# A nanobody on a LuxR-family regulator

This nanobody covers a mostly helical patch, part greasy and part polar, on a LuxR C-terminal-related transcriptional regulator from a Pseudomonadota bacterium. All structures and binding effects here are computed, and none has been tested experimentally.

Target sequence: MPTETTQTHQGQGPNPGKELIENTTPNCRPNRHKPQAAASVKVTPREQEILSMVAKGQTSKMMGEHLGLSIRTIERHRANLLKKFSQKNSIALIQTALRHGLL

Starting nanobody: EVQLQESGGGLVQAGGSLRLSCAASGSISSAKLLGWYRQAPGKQREVVAVITKGGNPLYVDSVKGRFTISRDNAKNTVYLQMNSLKPEDTAVYYCNVQWYSGGYREEWGKGTLVTVSS

Here is the predicted structure of the unmutated complex.
Amino acid sequence: MPTETTQTHQGQGPNPGKELIENTTPNCRPNRHKPQAAASVKVTPREQEILSMVAKGQTSKMMGEHLGLSIRTIERHRANLLKKFSQKNSIALIQTALRHGLL
Amino acid sequence: EVQLQESGGGLVQAGGSLRLSCAASGSISSAKLLGWYRQAPGKQREVVAVITKGGNPLYVDSVKGRFTISRDNAKNTVYLQMNSLKPEDTAVYYCNVQWYSGGYREEWGKGTLVTVSS
């Protein structure tokens, strides 16, 4: 990984979220919203509960018993979460949720 | 900054077993997720298994029943026991550790090659 050099500057000083506007590479948008697009991903309160339970390793059956929902309903919520975050499995979902501050 | 070093890779016949180790240069006790990833030739890196701070293992379907992830906090080490290996398990395996306290941080190992011959 020959580009490892730049990560040391990512942690330089009080640079929290300071993203310069000169990101002018052809592939980059020079004009962007604030860098918290990931933090604004919306999940319902029920989806949030399910995310937390998935992270604890609970099965859909356990979640249904805890929430008073059918296993089918739990699995529908899990599928919607996977689709919403474009993730293939529960591990990738949990990691993405952690990065978005949802867990 | 914690550094991760994998070991235990090598050449093994299909049906065989290997145990991978990932030694951390510092404490990993506060990490929320520790895991193993792999990258086969021509493919993107994919998750294989993770273990939570609470000790809950999670696996992708293709390795369930064959692979076991574990951690030894006293040694700052994460393990992946790989049994019943198949040629499609051939990949470079990477260790990853993720922290979320005080902001997102992650570290990657340099990888260890696992080759499963038919």

Numbering runs sequentially along each chain, not by an antibody scheme. The patch includes the target's Lys56 and a helix bearing Ile91, Ile94, Gln95, Leu98 and Arg99. The binder meets it with its framework and three variable loops, CDR1 to CDR3. Each step mutates the parent sequence, the best design so far, and is judged against it.

## The three loops across the patch

Problem 1. What happens when binder Leu33 goes to Phe, Val50 to His and Tyr104 to Thr?

Solution. The trio is predicted to destabilize the complex greatly. In the parent sequence, Leu33 rests against target Gln95 and Leu98, Val50 against Ile91, and Tyr104 against Arg99, to which it also hydrogen-bonds. The variant has no reliable pose, and no single mutation can be blamed.

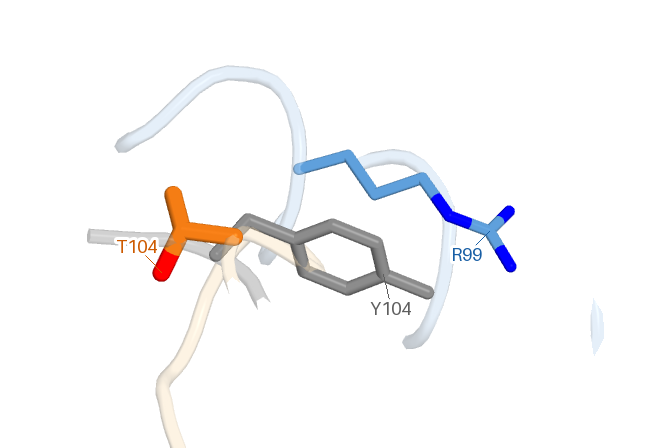
Tyr104 to Thr near target Arg99, overlaid on the earlier pose, with the old side chain gray, the new one orange and target residues blue. Each close-up shows one of several predicted models, with close polar atoms joined by dashes; the text follows the consensus of the predictions, so the two can differ.

Problem 2. How does CDR2 respond to Val50 to Arg with Thr52 to Ile?

Solution. The prediction is a less stable complex, with no dependable pose. Val50 meets the greasy target Ile91, while Thr52 only grazes Ala55. A long, charged arginine may suit that greasy contact poorly, though it is not tested alone.

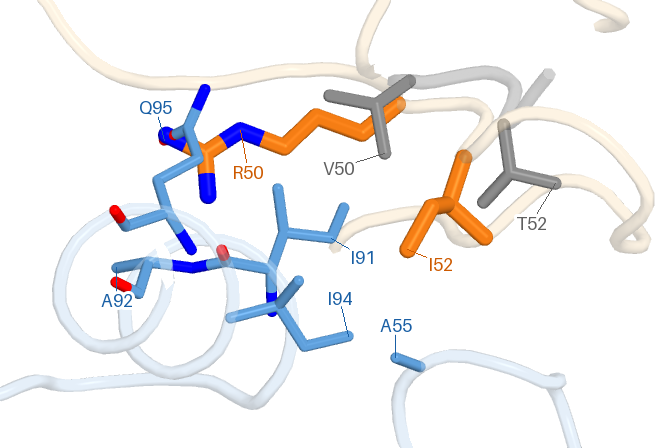
Val50 to Arg and Thr52 to Ile near target Ala55, Ile91 and Gln95.

Problem 3. What follows from binder Leu33 to Phe, Tyr100 to Asp and Tyr104 to Thr?

Solution. Strong destabilization is predicted, and the placement becomes uncertain. Tyr100 normally lies against target Leu98 and Arg99. Losing both CDR3 rings plausibly strips away much of the packing, but the change at 33 may contribute too.

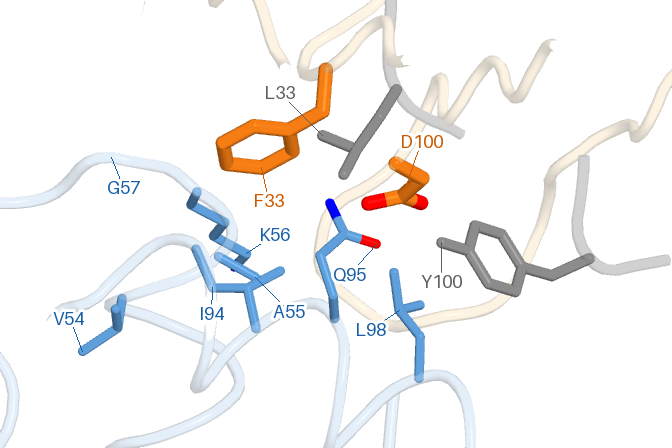
Leu33 to Phe and Tyr100 to Asp with target Ile94, Gln95 and Leu98.

Problem 4. What does Tyr59 to Trp do in CDR2?

Solution. Predicted stability stays about the same. The pose shifts, but either ring only brushes target Ile91, so the extra bulk apparently finds little to grip.

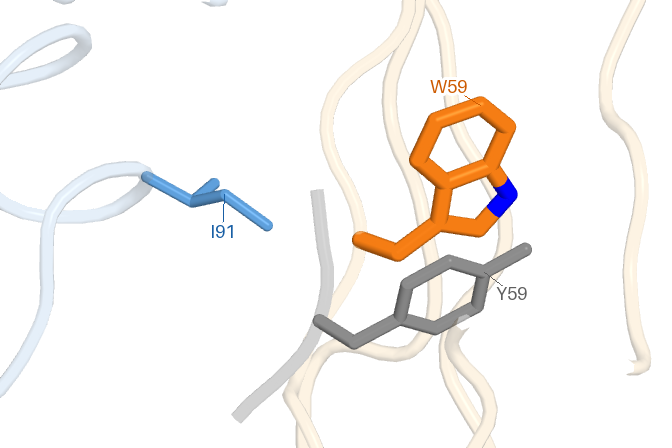
Tyr59 to Trp beside target Ile91.

## CDR1 and its neighbors along the helix

Problem 5. How does Leu33 to Ser fare in CDR1?

Solution. It is predicted to leave stability essentially unchanged. Serine trades leucine's packing on target Gln95 and Leu98 for a hydrogen bond to Gln95. As the pose shifts, further hydrogen bonds join binder Thr52 to the target's Ala55 backbone, the binder's Lys53 backbone to target Lys56, and binder Gln98 to target Gln95. These may offset the lost packing. The parent sequence keeps leucine.

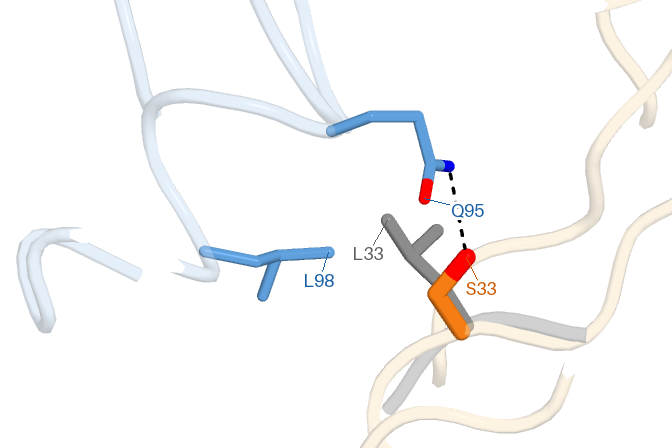
Leu33 to Ser with target Gln95 and Leu98.

Problem 6. And binder Leu33 to Tyr?

Solution. This mutation is predicted to destabilize the complex. No trustworthy pose emerges, but since leucine and serine both fit, a rigid ring may be too large for the space beside target Gln95 and Leu98.

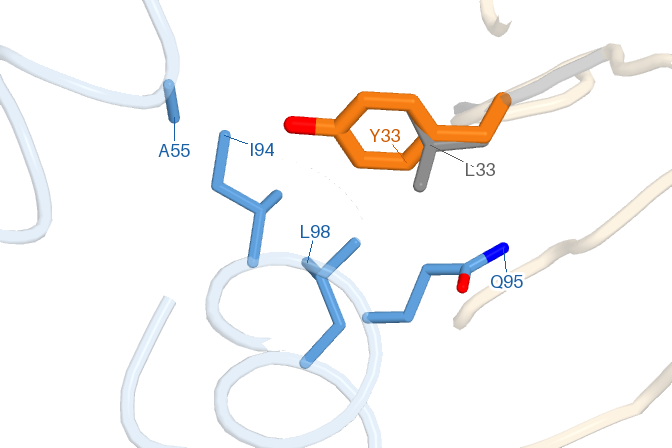
Leu33 to Tyr near target Ile94, Gln95 and Leu98.

Problem 7. What if binder Leu33 to Tyr comes with Asn56 to Asp and Gln98 to Trp?

Solution. Again the complex is predicted to be less stable. Asn56 originally leans on target Lys56, and Gln98 skims target Gln95 and Arg99. Aspartate could in principle pair with the lysine, but the pose is unresolved, and the additions do not rescue Tyr33.

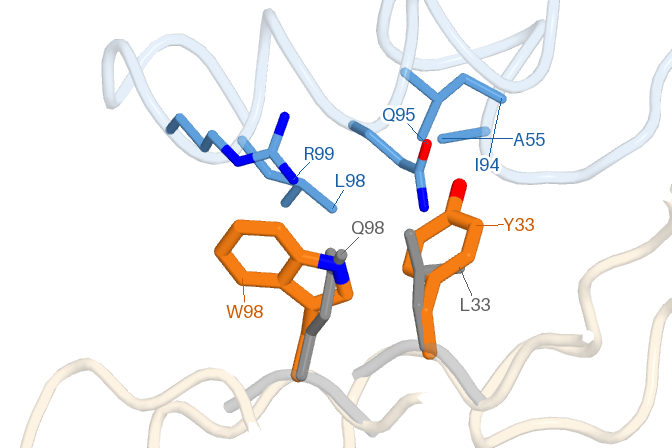
Leu33 to Tyr and Gln98 to Trp near target Gln95, Leu98 and Arg99.

Problem 8. What comes of Tyr100 to Gln with Tyr104 to Pro in CDR3?

Solution. The pair is predicted to destabilize the complex, leaving its geometry uncertain. Neither replacement offers a flat ring for target Leu98 or Arg99, and proline also constrains the backbone. Either effect could matter.

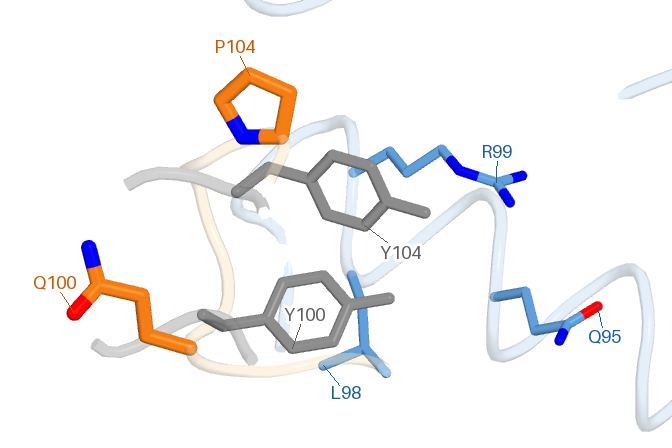
Tyr100 to Gln and Tyr104 to Pro near target Gln95, Leu98 and Arg99.

Problem 9. What does binder Leu33 to Phe do alone?

Solution. Predicted stability falls, and no convincing pose replaces leucine's fit against target Gln95 and Leu98. Phenylalanine lacks tyrosine's hydroxyl, so the ring itself is the likely difficulty.

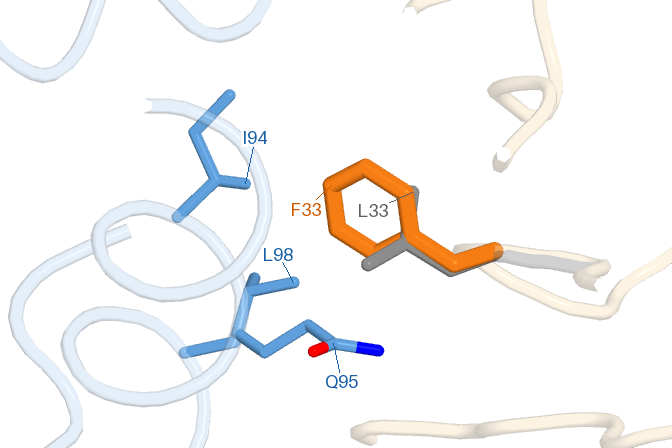
Leu33 to Phe near target Ile94, Gln95 and Leu98.

## CDR3 and the target's Arg99

Problem 10. What is the effect of binder Tyr104 to Phe?

Solution. It is predicted to stabilize the complex, and Phe104 enters the parent sequence. The pose shifts and the hydrogen bond to target Arg99 disappears, while the ring still lies against that arginine. Packing seems to be what counts, perhaps because a hydroxyl must shed water to make its bond.

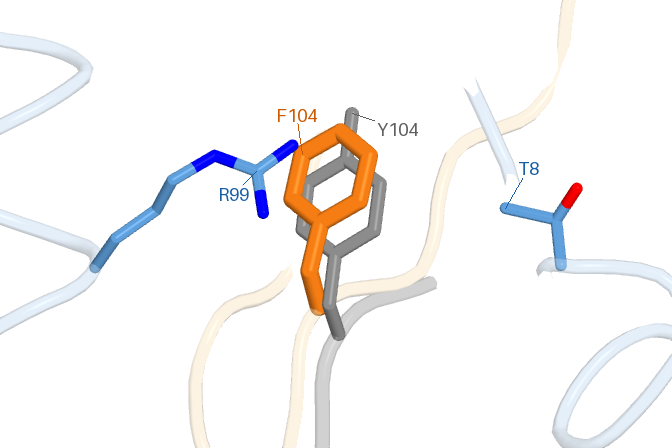
Tyr104 to Phe with target Thr8 and Arg99.

Problem 11. How do binder Tyr100 to Leu, Phe104 to Val and Arg105 to Gln fare together?

Solution. A large loss of stability is predicted, with no reliable pose. Arg105 has no lasting target contact, so suspicion falls on the two rings that cover target Leu98 and Arg99. Greasiness alone may not replace their shape.

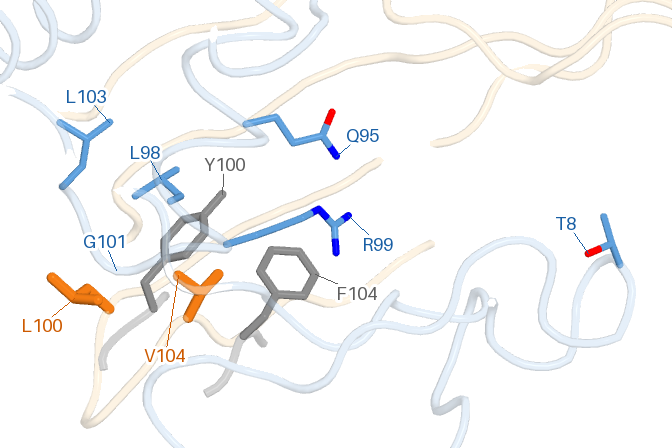
Tyr100 to Leu and Phe104 to Val with target Gln95, Leu98 and Arg99.

Problem 12. What about binder Val50 to Ile, Asn56 to Leu and Phe104 to Leu?

Solution. These are predicted to destabilize the complex severely. They alter the contacts with target Ile91, Lys56 and Arg99, respectively, and without a clear pose their shares cannot be separated.

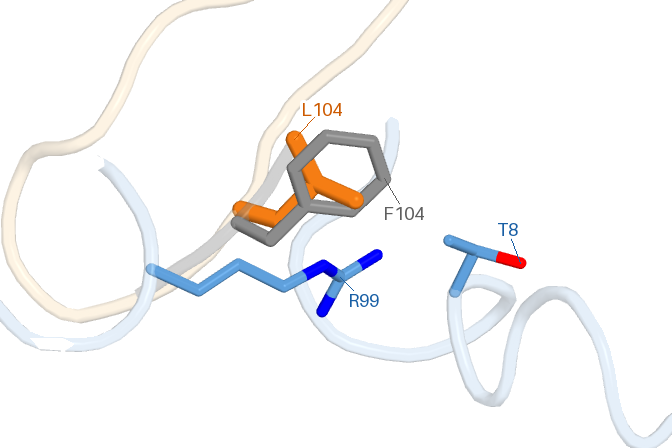
Phe104 to Leu near target Thr8 and Arg99.

Problem 13. What does binder Phe104 to Asp do?

Solution. The complex is predicted to be far less stable. A salt bridge with target Arg99 looks plausible on paper, yet no dependable pose forms. A short carboxylate probably cannot replace a broad ring against the arginine.

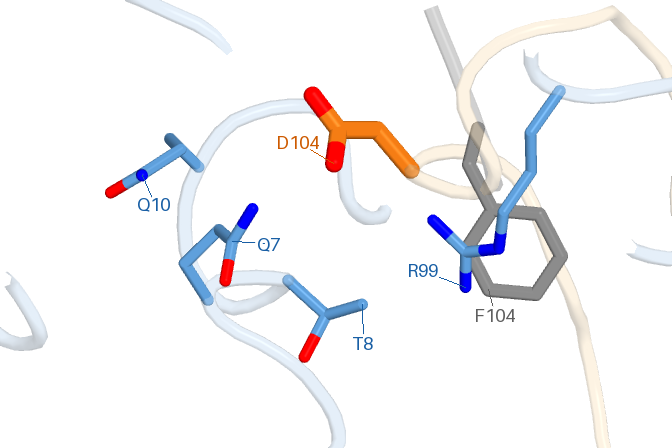
Phe104 to Asp near target Gln7, Thr8, Gln10 and Arg99.

Problem 14. What happens with Gly102 to Gln and Glu106 to Gln in CDR3?

Solution. Stabilization is predicted, and both join the parent sequence. Neither original residue holds steadily to the target. In the shifted pose, Gln102 just grazes target His33 and Lys34, and Gln106 still has no stable contact. The contacts do not explain the gain.

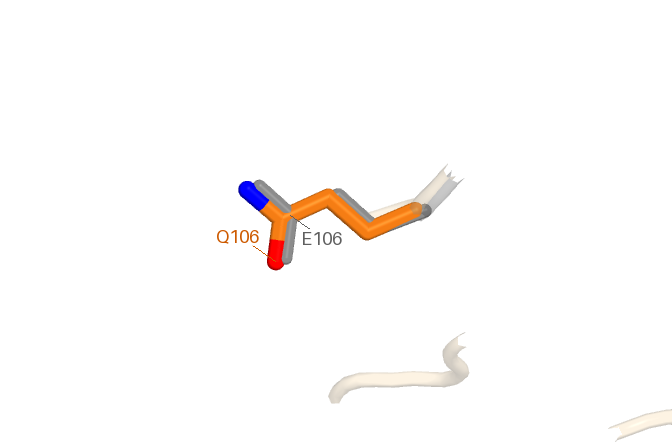
Glu106 to Gln, with no target residue close enough to draw.

## The CDR2 edge and the CDR3 rings

Problem 15. How does CDR2 take Gly54 to Glu, Asn56 to Tyr and Pro57 to Thr?

Solution. Together they are predicted to stabilize the complex, and all are carried forward. Tyr56 takes over the contact with target Lys56, where a ring can lie along the lysine's carbon chain. Position 54 still lacks a steady contact, and 57 still only brushes target Gly57. The pose shifts, and binder Leu58 gains packing on target Ile94. The credit belongs to the set.

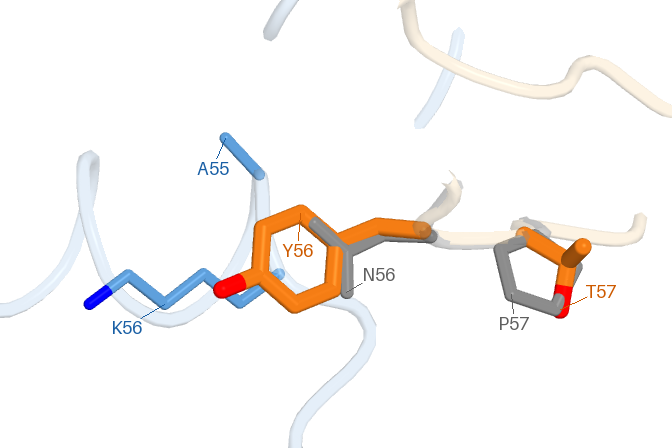
Asn56 to Tyr and Pro57 to Thr with target Ala55 and Lys56.

Problem 16. What does binder Tyr100 to Asn do?

Solution. It is predicted to destabilize the complex greatly. The pose shifts, and asparagine hydrogen-bonds to the backbone of target Leu103 but loses the packing on Leu98 and Arg99. That bond appears to be a poor trade for the ring.

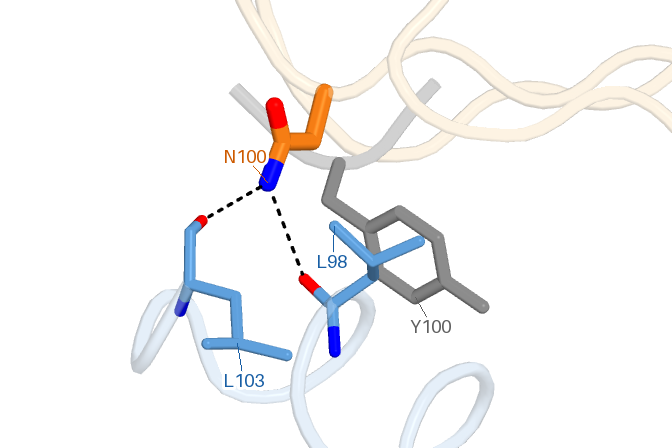
Tyr100 to Asn with target Leu98 and Leu103.

Problem 17. What follows from binder Tyr56 to Asn with Phe104 to Tyr?

Solution. Restoring these starting residues lowers predicted stability. In a shifted pose, Asn56 still meets target Lys56, and Tyr104 packs against Arg99 and regains its hydrogen bond. The loss agrees with step 10, so it does not establish Tyr56's separate worth.

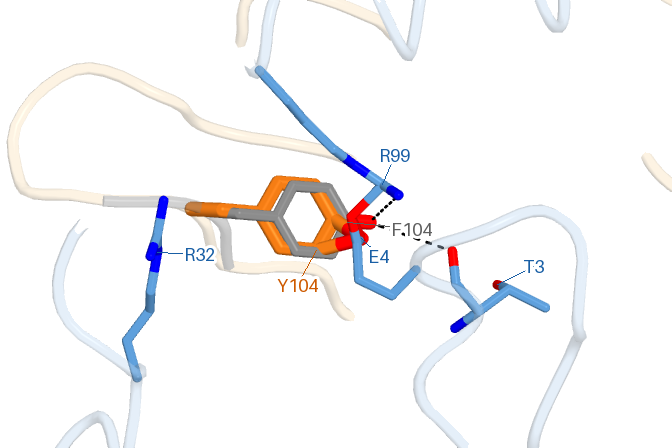
Phe104 to Tyr with target Thr3, Glu4, Arg32 and Arg99.

Problem 18. How does binder Phe104 to Trp fare?

Solution. Heavy destabilization is predicted. Tryptophan reaches target Leu98 as well as Arg99, but the nanobody takes a different pose. The larger ring may not fit the parent arrangement.

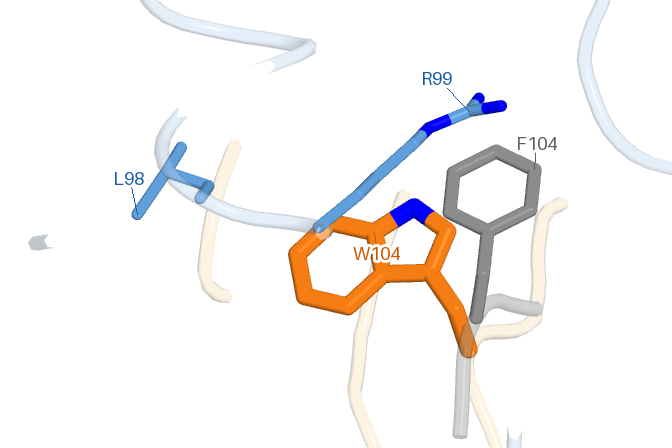
Phe104 to Trp with target Leu98 and Arg99.

## What the target asks of a binder

The best design comes from step 15. It carries Gly54 to Glu, Asn56 to Tyr, Pro57 to Thr, Gly102 to Gln, Tyr104 to Phe and Glu106 to Gln. Its complex is predicted to be far more stable than the starting one, with a confidently modeled interface.

Final nanobody: EVQLQESGGGLVQAGGSLRLSCAASGSISSAKLLGWYRQAPGKQREVVAVITKEGYTLYVDSVKGRFTISRDNAKNTVYLQMNSLKPEDTAVYYCNVQWYSQGFRQEWGKGTLVTVSS

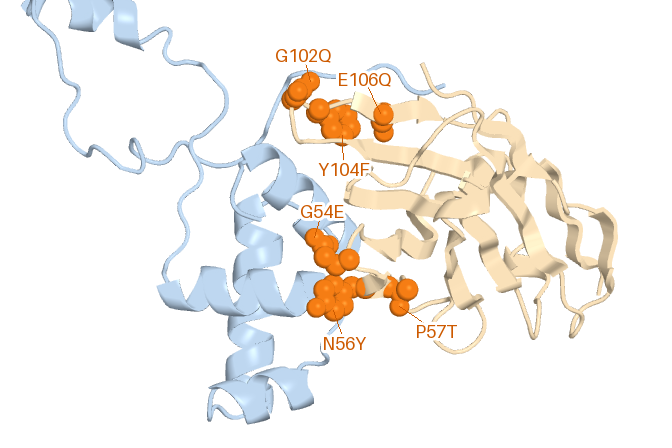
The final complex, with the target pale blue, the binder pale orange and the mutated side chains as orange spheres.

The predictions favor close packing along the target's helix. Binder Val47, Val50 and Leu58 cover target Ile91 with aliphatic side chains, and Leu58 also reaches Ile94. Binder Lys32 and Leu33 meet target Leu98, while Leu33 and the hydrogen-bonding Tyr37 engage Gln95. Of these positions, only 33 is probed alone: it accepts leucine or serine, but neither phenylalanine nor tyrosine.

In CDR3, the predictions favor two six-membered aromatic rings: Tyr100 against target Leu98 and Arg99, and Phe104 against Arg99. Binder Tyr56 on target Lys56 belongs to a favorable CDR2 set. They disfavor removing either CDR3 ring, enlarging 104 to tryptophan, or giving up packing at these two positions for an opposite charge or a lone hydrogen bond.